The target is an anti-sigma factor antagonist from Nocardiopsaceae.

Target sequence: MPDLTIVSTLHDTGRVLALNGEIDMATEHRFQDAVTEALTTQPYGRVVLDCSDLRFIDSSGLRVLIRAHKTAREQQAVLAIAAPIHRVLQTLRVTSLDTRIPVFTTVTEALSAPQMR

Starting binder sequence: GIEFTIERKKGGVVVYVNQVLDDGSKTAFKLTLINGKPSLDRSPAKKPKKILTPEERKEILRLFKKIIDKLFDQ

This is the structural model for those sequences.
């Protein structure tokens, strides 16, 4: 059965949500709650989704990302994606979400990027 | 690869996307714009009924981007 584990870690330049597992209809609520909480507790801040252990994301997860991007803009925060494996990166590119949500090769790069807000 | 199919419906359009990854796994979803309302949903894979010309493919991609933009701006 697919599962999703999320670990939140606070860094000097932002909060990192490490995603382990799969995001689909069974786990999207957990993903949504974690991202929403991170964004609302970090106004004007940076939330980085560490996708290095995220194996899969479907349309339900993509809808959460779209909503999270809107929430980030409302909070004057930045939502960024880091280290997606090829499968996840290809999904982001096909749906053009990578043109709206910044994608970085590494978490370090995402935490170091200038905020464009 | 990535395959696109379009269906015109009363009040709008549906764009179906089939994605076959390098490991043979498949992802299928649809983008809709019906009465000005965009959506992104999981979808059964749709087999295209015809081979698209480059011009037809470009138009579908333009519509695809329009629907994505509306989802972000909604």
């Amino acid at each position: 059965m697919p599962d999703l584990t999320i670990v939140s870690t606070l860094h000097d330049t932002g909060r990192v949500l490490a995603l382990n597992g799969e995001i689909d209809m069974a786990t999207e609520h957990r993903f949504q709650d974690a991202v929403t909480e991170a964004l609302t507790t970090q106004p004007y801040g940076r939330v980085v989704l560490d996708c290095s252990d995220l194996r899969f994301i479907d349309s339900s997860g993509l809808r959460v990302l779209i909503r999270a991007h809107k929430t980030a803009r409302e909070q004057q925060a930045v939502l960024a994606i880091a280290a997606p494996i090829h499968r996840v990166l290809q999904t982001l590119r096909v749906t053009s979400l990578d043109t709206r949500i910044p994608v970085f090769t590494t978490v370090t790069e995402a935490l170091s990027a200038p905020q464009m807000r | 690869g990535i395959e696109f199919t379009i269906e015109r419906k009363k009040g709008g359009v549906v764009v179906y996307v089939n994605q076959v990854l390098d490991d043979g796994s498949k992802t299928a979803f649809k983008l809709t714009l019906i009465n000005g309302k965009p959506s992104l949903d999981r979808s059964p894979a749709k087999k295209p009924k015809k081979i698209l010309t480059p011009e037809e493919r470009k138009e579908i991609l333009r519509l695809f981007k329009k629907i994505i933009d509306k989802l972000f701006d909604q």

All structures are modelled, and the effect of each substitution on binding is computed rather than measured.

## Mutant F72S

The first mutant applies F72S to the starting design, which is the reference until a better one replaces it. Phe72, on the binder's helix, rests against target Ile66, His69, Leu97, Arg100 and Ile101. The substitution is predicted to weaken binding and is dropped. The mutant cannot be placed reliably on the target, probably because serine is too small and polar to cover this largely nonpolar patch.

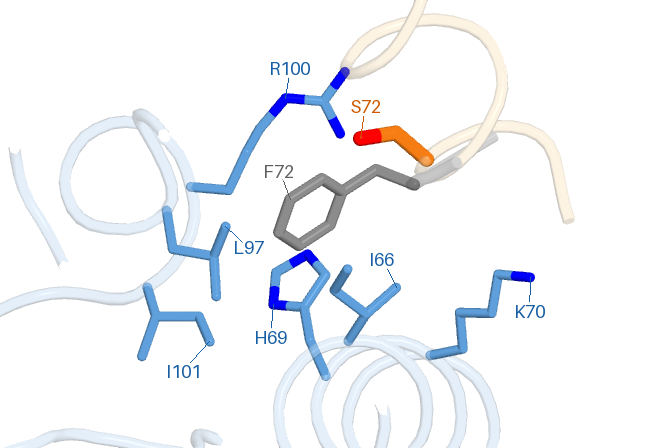
F72S, with the old side chain in gray, the new one in orange, and target residues including Ile66, His69 and Leu97 in blue. The close-ups each come from a single predicted structure, whose polar contacts are dashed; only those that persist from model to model count as bonds in the text.

## Mutant D69E

On the same helix, D69E lengthens an acidic side chain that forms a salt bridge with target Arg100. Predicted affinity is essentially unchanged, and the reference keeps Asp69. Glu69 only grazes Arg100, which suggests that a nearby negative charge can suffice without a close ion pair.

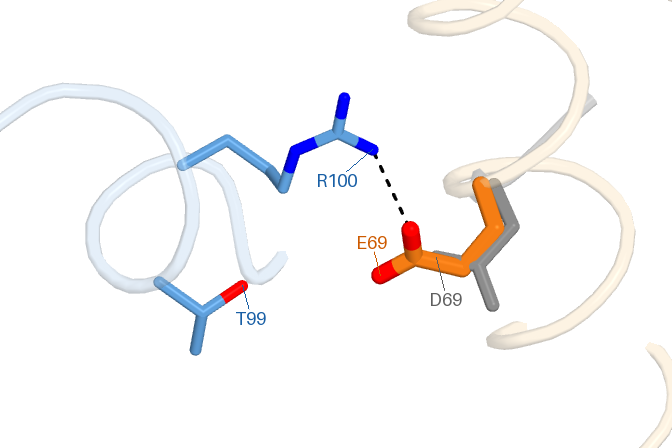
D69E beside target Thr99 and Arg100.

## Mutant K49S

K49S replaces a lysine in a binder loop that has no lasting contact with the target. It is predicted to be harmless but brings no gain, so the reference stands. Ser49 likewise stays clear of the interface, presumably explaining the indifference.

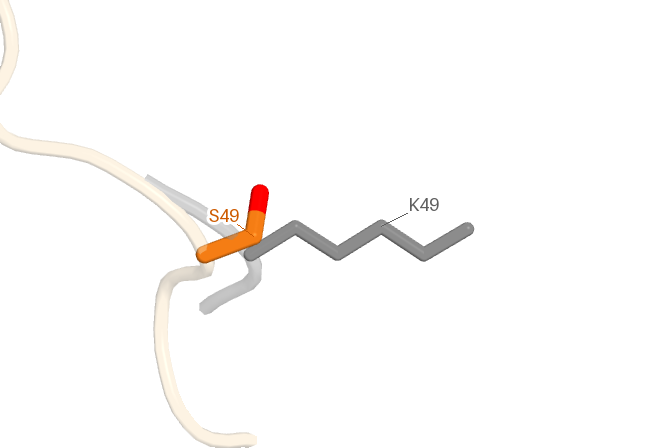
K49S, with no target residue near enough to show.

## Mutant L21R

Leu21, on the binder's second strand, lies against target Arg87 and Gln90. With L21R the modelled interface improves, and this mutant becomes the reference. Arg21 forms salt bridges with target Glu22 and Asp24 and leans on Phe56, so the gain plausibly comes from pairing a long, positive side chain with acidic loop residues. Nearby, binder Gln19 leaves target Val94 for Phe56 and the backbone of Ile57, while Val94 gains contact with binder Val17 and loses it with binder Phe29.

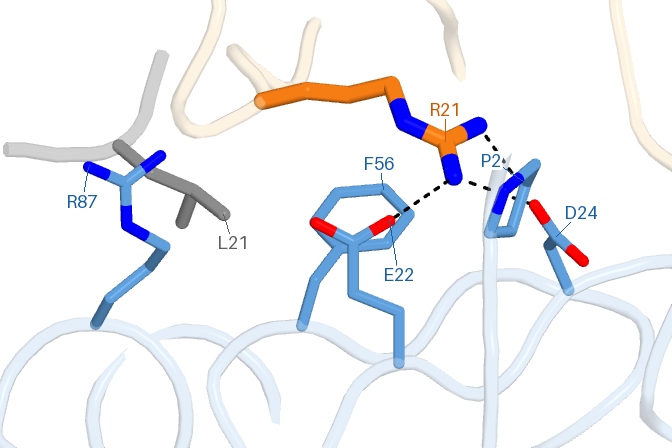
L21R among target Glu22, Asp24, Phe56 and Arg87.

## Mutant I68D

I68D places a carboxylate on the binder's helix, where Ile68 meets target Thr95 and Leu97. Predicted affinity decreases sharply, and Ile68 is retained. No dependable bound arrangement emerges. Aspartate probably both forfeits hydrophobic packing and pays a penalty for taking its charge out of water.

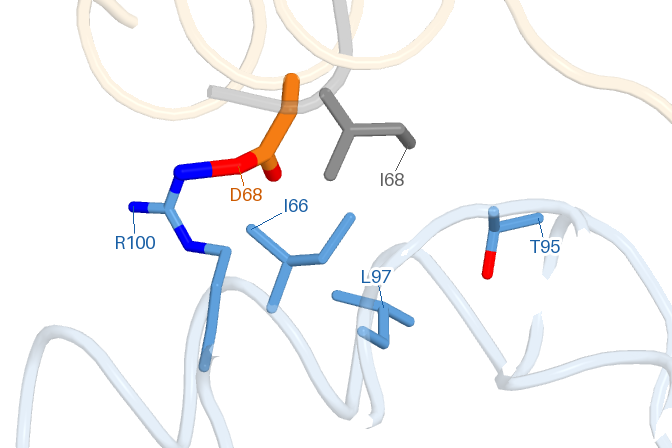
I68D with target Ile66, Thr95, Leu97 and Arg100.

## Mutant D69T

In D69T, a neutral residue replaces the binder aspartate paired with target Arg100. This is predicted to diminish binding and is not adopted. Thr69 scarcely reaches Arg100, and binder Phe29 and Lys65 lose touch with target Asp58 and Ser96, respectively, although binder Gln19 gains a hydrogen bond to target Thr91. Since glutamate also gives up the salt bridge yet is tolerated, the likelier causes are the missing charge or threonine's poorer fit to a helix.

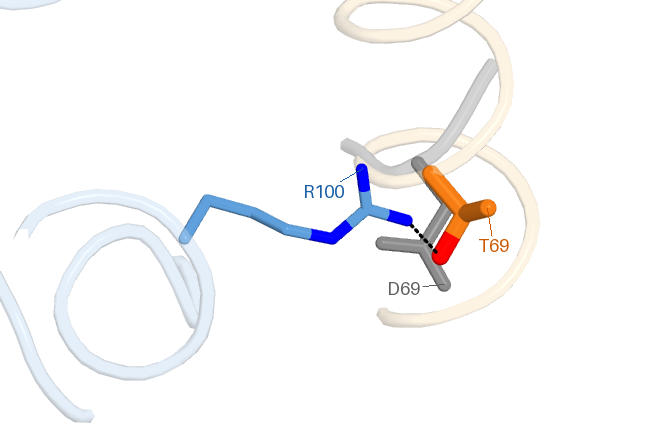
D69T opposite target Arg100.

## Mutant I68R

I68R introduces a long, basic side chain where binder Ile68 contacts target Thr95 and Leu97. The modelled interface deteriorates severely, and the reference is kept. As with aspartate, the complex has no trustworthy geometry. That charges of either sign fare so badly suggests a need for a compact, nonpolar residue here.

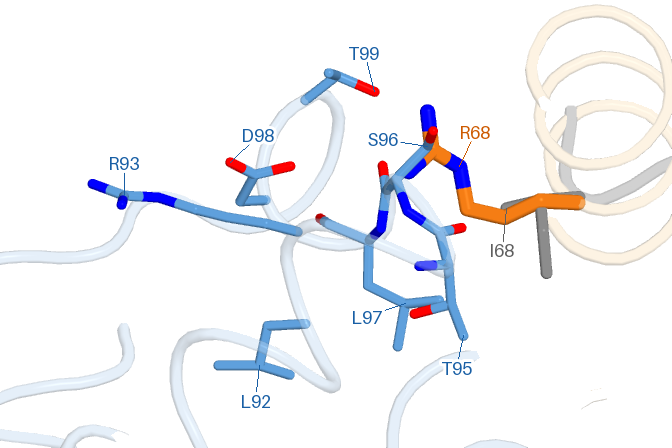
I68R near target Thr95, Ser96, Leu97 and Asp98.

## Mutant Q19N

Gln19, on the binder's second strand, touches target Phe56 and hydrogen-bonds to the backbone of Ile57. Q19N, which shortens it by one methylene group, is predicted to weaken binding greatly and is discarded. The binder's placement becomes uncertain, so new contacts cannot be assigned. Because the amide is preserved, the likely problem is that asparagine cannot reach the target backbone.

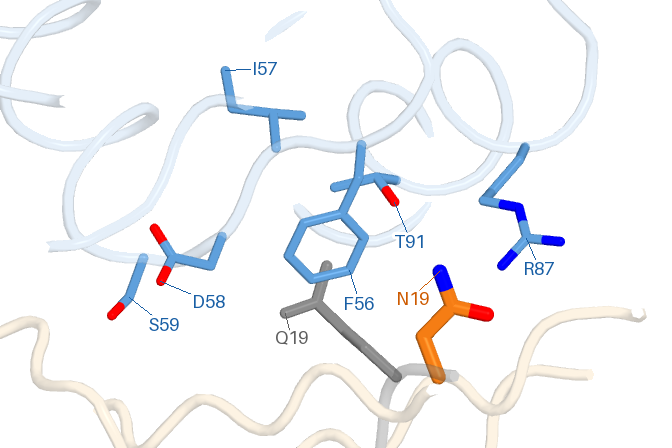
Q19N alongside target Phe56, Ile57 and Asp58.

## Mutant F29Q

F29Q exchanges a ring for an amide on the binder's third strand, where Phe29 covers target Asp58, Ser59, Leu62, Thr91 and Thr95. The substitution is predicted to be harmful, and Phe29 stays. Gln29 hydrogen-bonds to Asp58 and Ser59 but gives up the rest of that surface. Among other shifts, binder Leu40 and Arg42 lose their backbone hydrogen bonds with target Arg63 and Ser59, respectively. The new polar contacts apparently do not repay these losses.

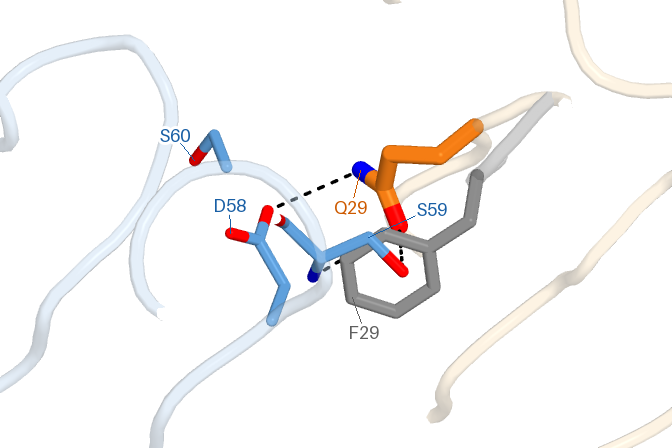
F29Q next to target Asp58, Ser59 and Ser60.

## Mutant D22S

The binder loop residue Asp22 forms a salt bridge with target Arg87. D22S leaves predicted affinity about where it was and is not carried forward. Ser22 hydrogen-bonds to target Glu22 and Arg87, while binder Arg21 loses its salt bridges and binder Phe29 its contact with target Asp58. The gains and losses may roughly cancel.

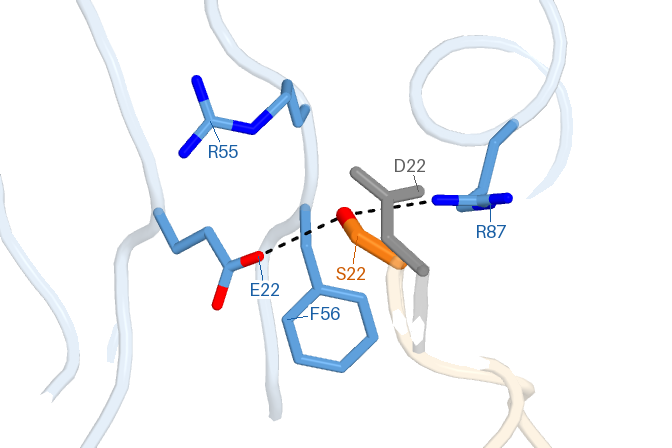
D22S with target Glu22, Arg55, Phe56 and Arg87.

## Mutant F72L

F72L puts a smaller hydrophobic group in place of the binder ring that contacts target Ile66, His69, Leu97, Arg100 and Ile101. The modelled interface neither improves nor deteriorates appreciably, so the reference keeps Phe72. Leu72 still meets Ile66, His69 and Arg100 and adds a backbone hydrogen bond with target Arg73. Set beside F72S, this implies that nonpolar bulk matters more than aromaticity.

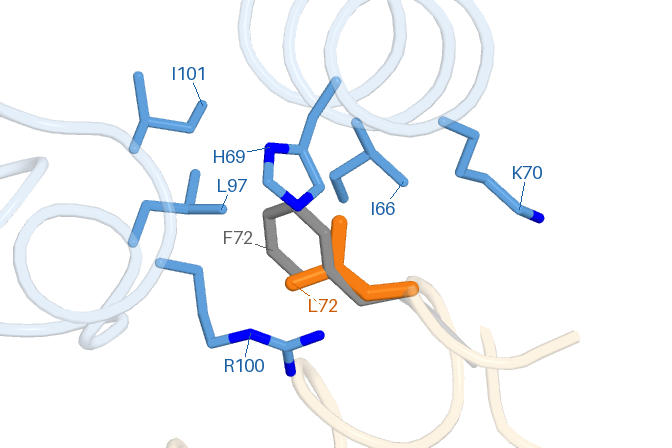
F72L amid target Ile66, His69, Leu97 and Arg100.

## Mutant F64I

Phe64, on the binder's helix, sits against target Val94 and Thr95. F64I is predicted to boost binding substantially, and the mutant, which also carries L21R, becomes the reference. Ile64 touches the same residues, so the contacts alone do not explain the gain. One possibility is that the smaller side chain lets the helix settle more comfortably against the target.

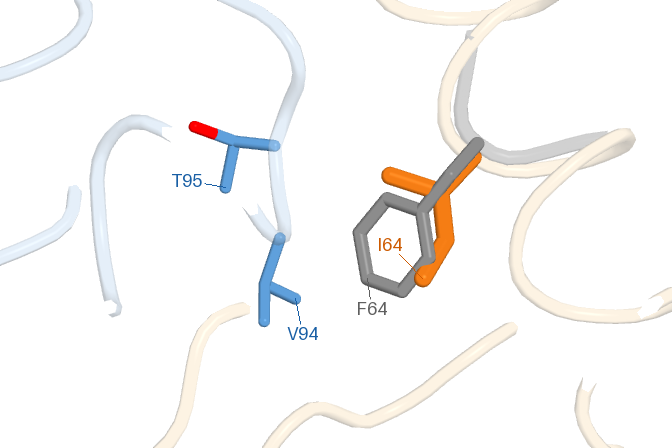
F64I facing target Val94 and Thr95.

## Mutant D73Y

Near the end of the binder's helix, D73Y replaces another aspartate that forms a salt bridge with target Arg100. Predicted affinity decreases, and Asp73 remains. Tyr73 makes only glancing contact with Arg100, and binder Phe72 loses target Ile101. A bulky, neutral ring probably cannot replace the electrostatic attraction and may disturb its neighbour's packing.

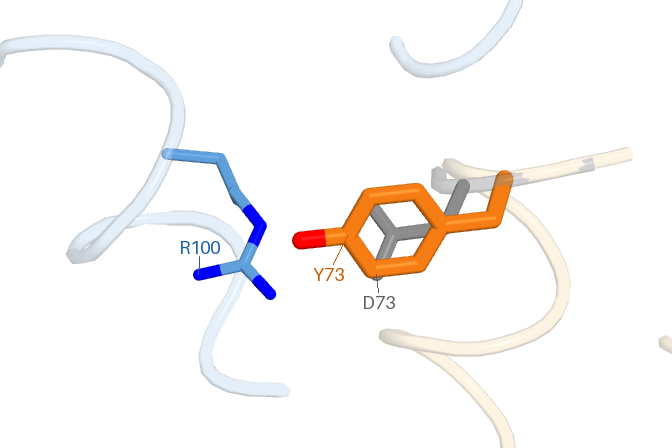
D73Y beside target Arg100.

## Mutant V14I

V14I slightly enlarges a residue on the binder's second strand that makes no persistent target contact. Binding is predicted to be unaffected, and the reference is unchanged. Ile14 does not engage the target either, as might be expected of a conservative substitution outside the interface.

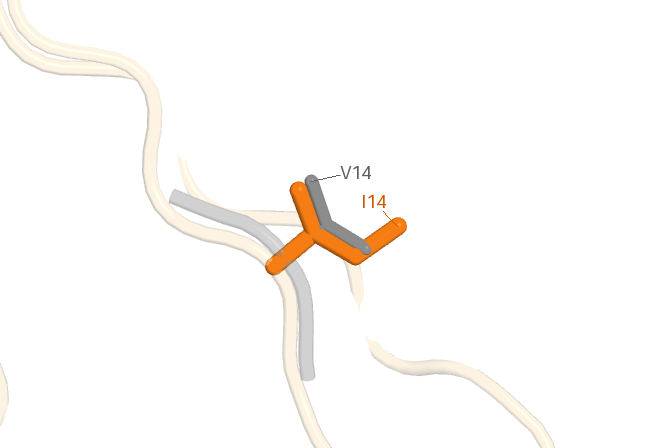
V14I, with no target residue within drawing distance.

## Mutant F29L

F29L substitutes an aliphatic side chain for the binder ring spanning target Asp58, Ser59, Leu62, Thr91 and Thr95. Predicted affinity increases, and F29L joins L21R and F64I in the reference. Leu29 keeps Asp58, Ser59 and Leu62 but releases the threonines. Unlike glutamine, it preserves nonpolar contact with Leu62, and it may fit more easily than phenylalanine, though the contacts do not establish this.

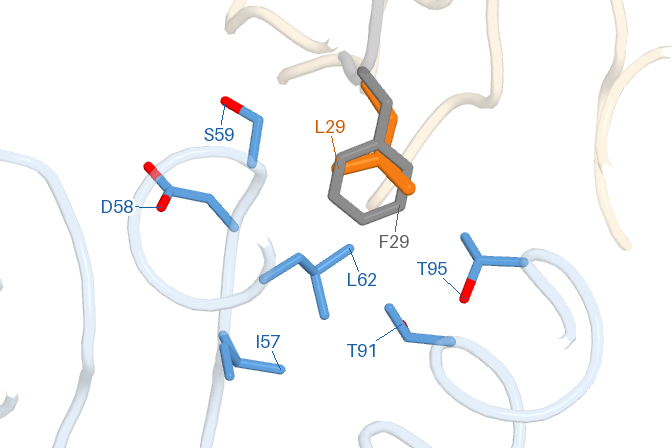
F29L among target Asp58, Ser59, Leu62, Thr91 and Thr95.

## Mutant L29E

L29E brings a negative charge to the spot where binder Leu29 meets target Asp58, Ser59 and Leu62. The modelled interface deteriorates, so leucine is retained. Glu29 hydrogen-bonds to Ser59, including its backbone, but loses Leu62, and binder Ile68 parts from target Thr95. The resemblance to F29Q suggests that polar groups are a poor trade for hydrophobic packing here, and repulsion from Asp58 may add to the cost.

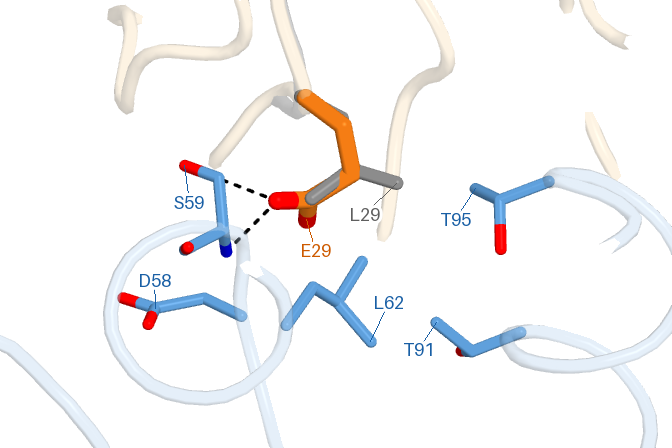
L29E near target Asp58, Ser59 and Leu62.

## Mutant R21K

Binder Arg21 pairs with target Glu22 and Asp24 and lies against Phe56. R21K is predicted to preserve binding at about the same level, and the reference keeps arginine. Lys21 reproduces these contacts, which points to a positive charge on a long side chain as the useful feature.

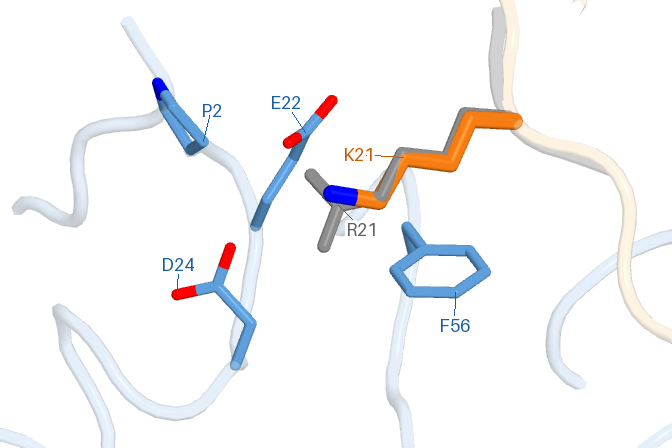
R21K with target Glu22, Asp24 and Phe56.

## Mutant D41N

On the binder's fourth strand, D41N neutralises a residue that has a salt bridge with target Arg63 and a backbone hydrogen bond with target Ser59. Predicted affinity holds steady, and the substitution is not adopted. Asn41 keeps the backbone bond without the salt bridge, so that ion pair seems to contribute little.

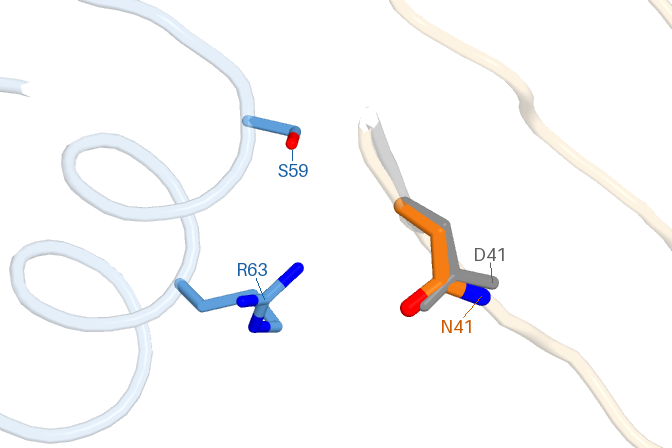
D41N next to target Ser59 and Arg63.

## The final design and the target's preferences

The best design of the series combines L21R, F29L and F64I. Its interface is modelled with confidence and is predicted to be far better than that of the starting design.

Final binder sequence: GIEFTIERKKGGVVVYVNQVRDDGSKTALKLTLINGKPSLDRSPAKKPKKILTPEERKEILRLIKKIIDKLFDQ

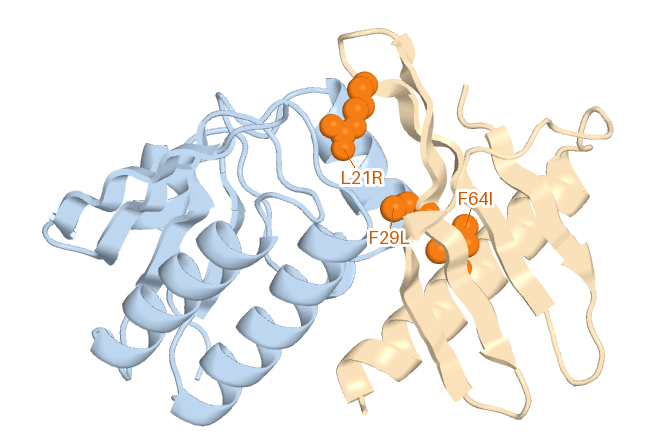
The final complex, with the target in pale blue, the binder in pale orange, and the side chains from L21R, F29L and F64I as orange spheres.

The predictions favor a binder helix that presents a hydrophobic face to the target surface around Ile66, Val94, Thr95 and Leu97. Isoleucine is much preferred to phenylalanine at binder position 64 and to either charged residue tried at 68, while 72 accepts phenylalanine or leucine. Beside this face, the favored residues are acidic ones directed at target Arg100: aspartate or glutamate at 69, and aspartate at 73.

On the binder's strands, the predictions favor glutamine at 19 to reach the backbone of target Ile57, arginine or lysine at 21 to meet target Glu22 and Asp24, and leucine at 29 against target Leu62. Binder residues 40 to 42 add backbone hydrogen bonds with target Ser59 and Arg63, although the charge at 41 appears dispensable. Binder positions 14, 22 and 49 also tolerate the substitutions tried.

The same predictions argue most strongly against a charge at binder position 68 or a shorter amide at 19. They also disfavor polar side chains at 29, a small polar residue at 72, and loss of the negative charge at 69 or 73.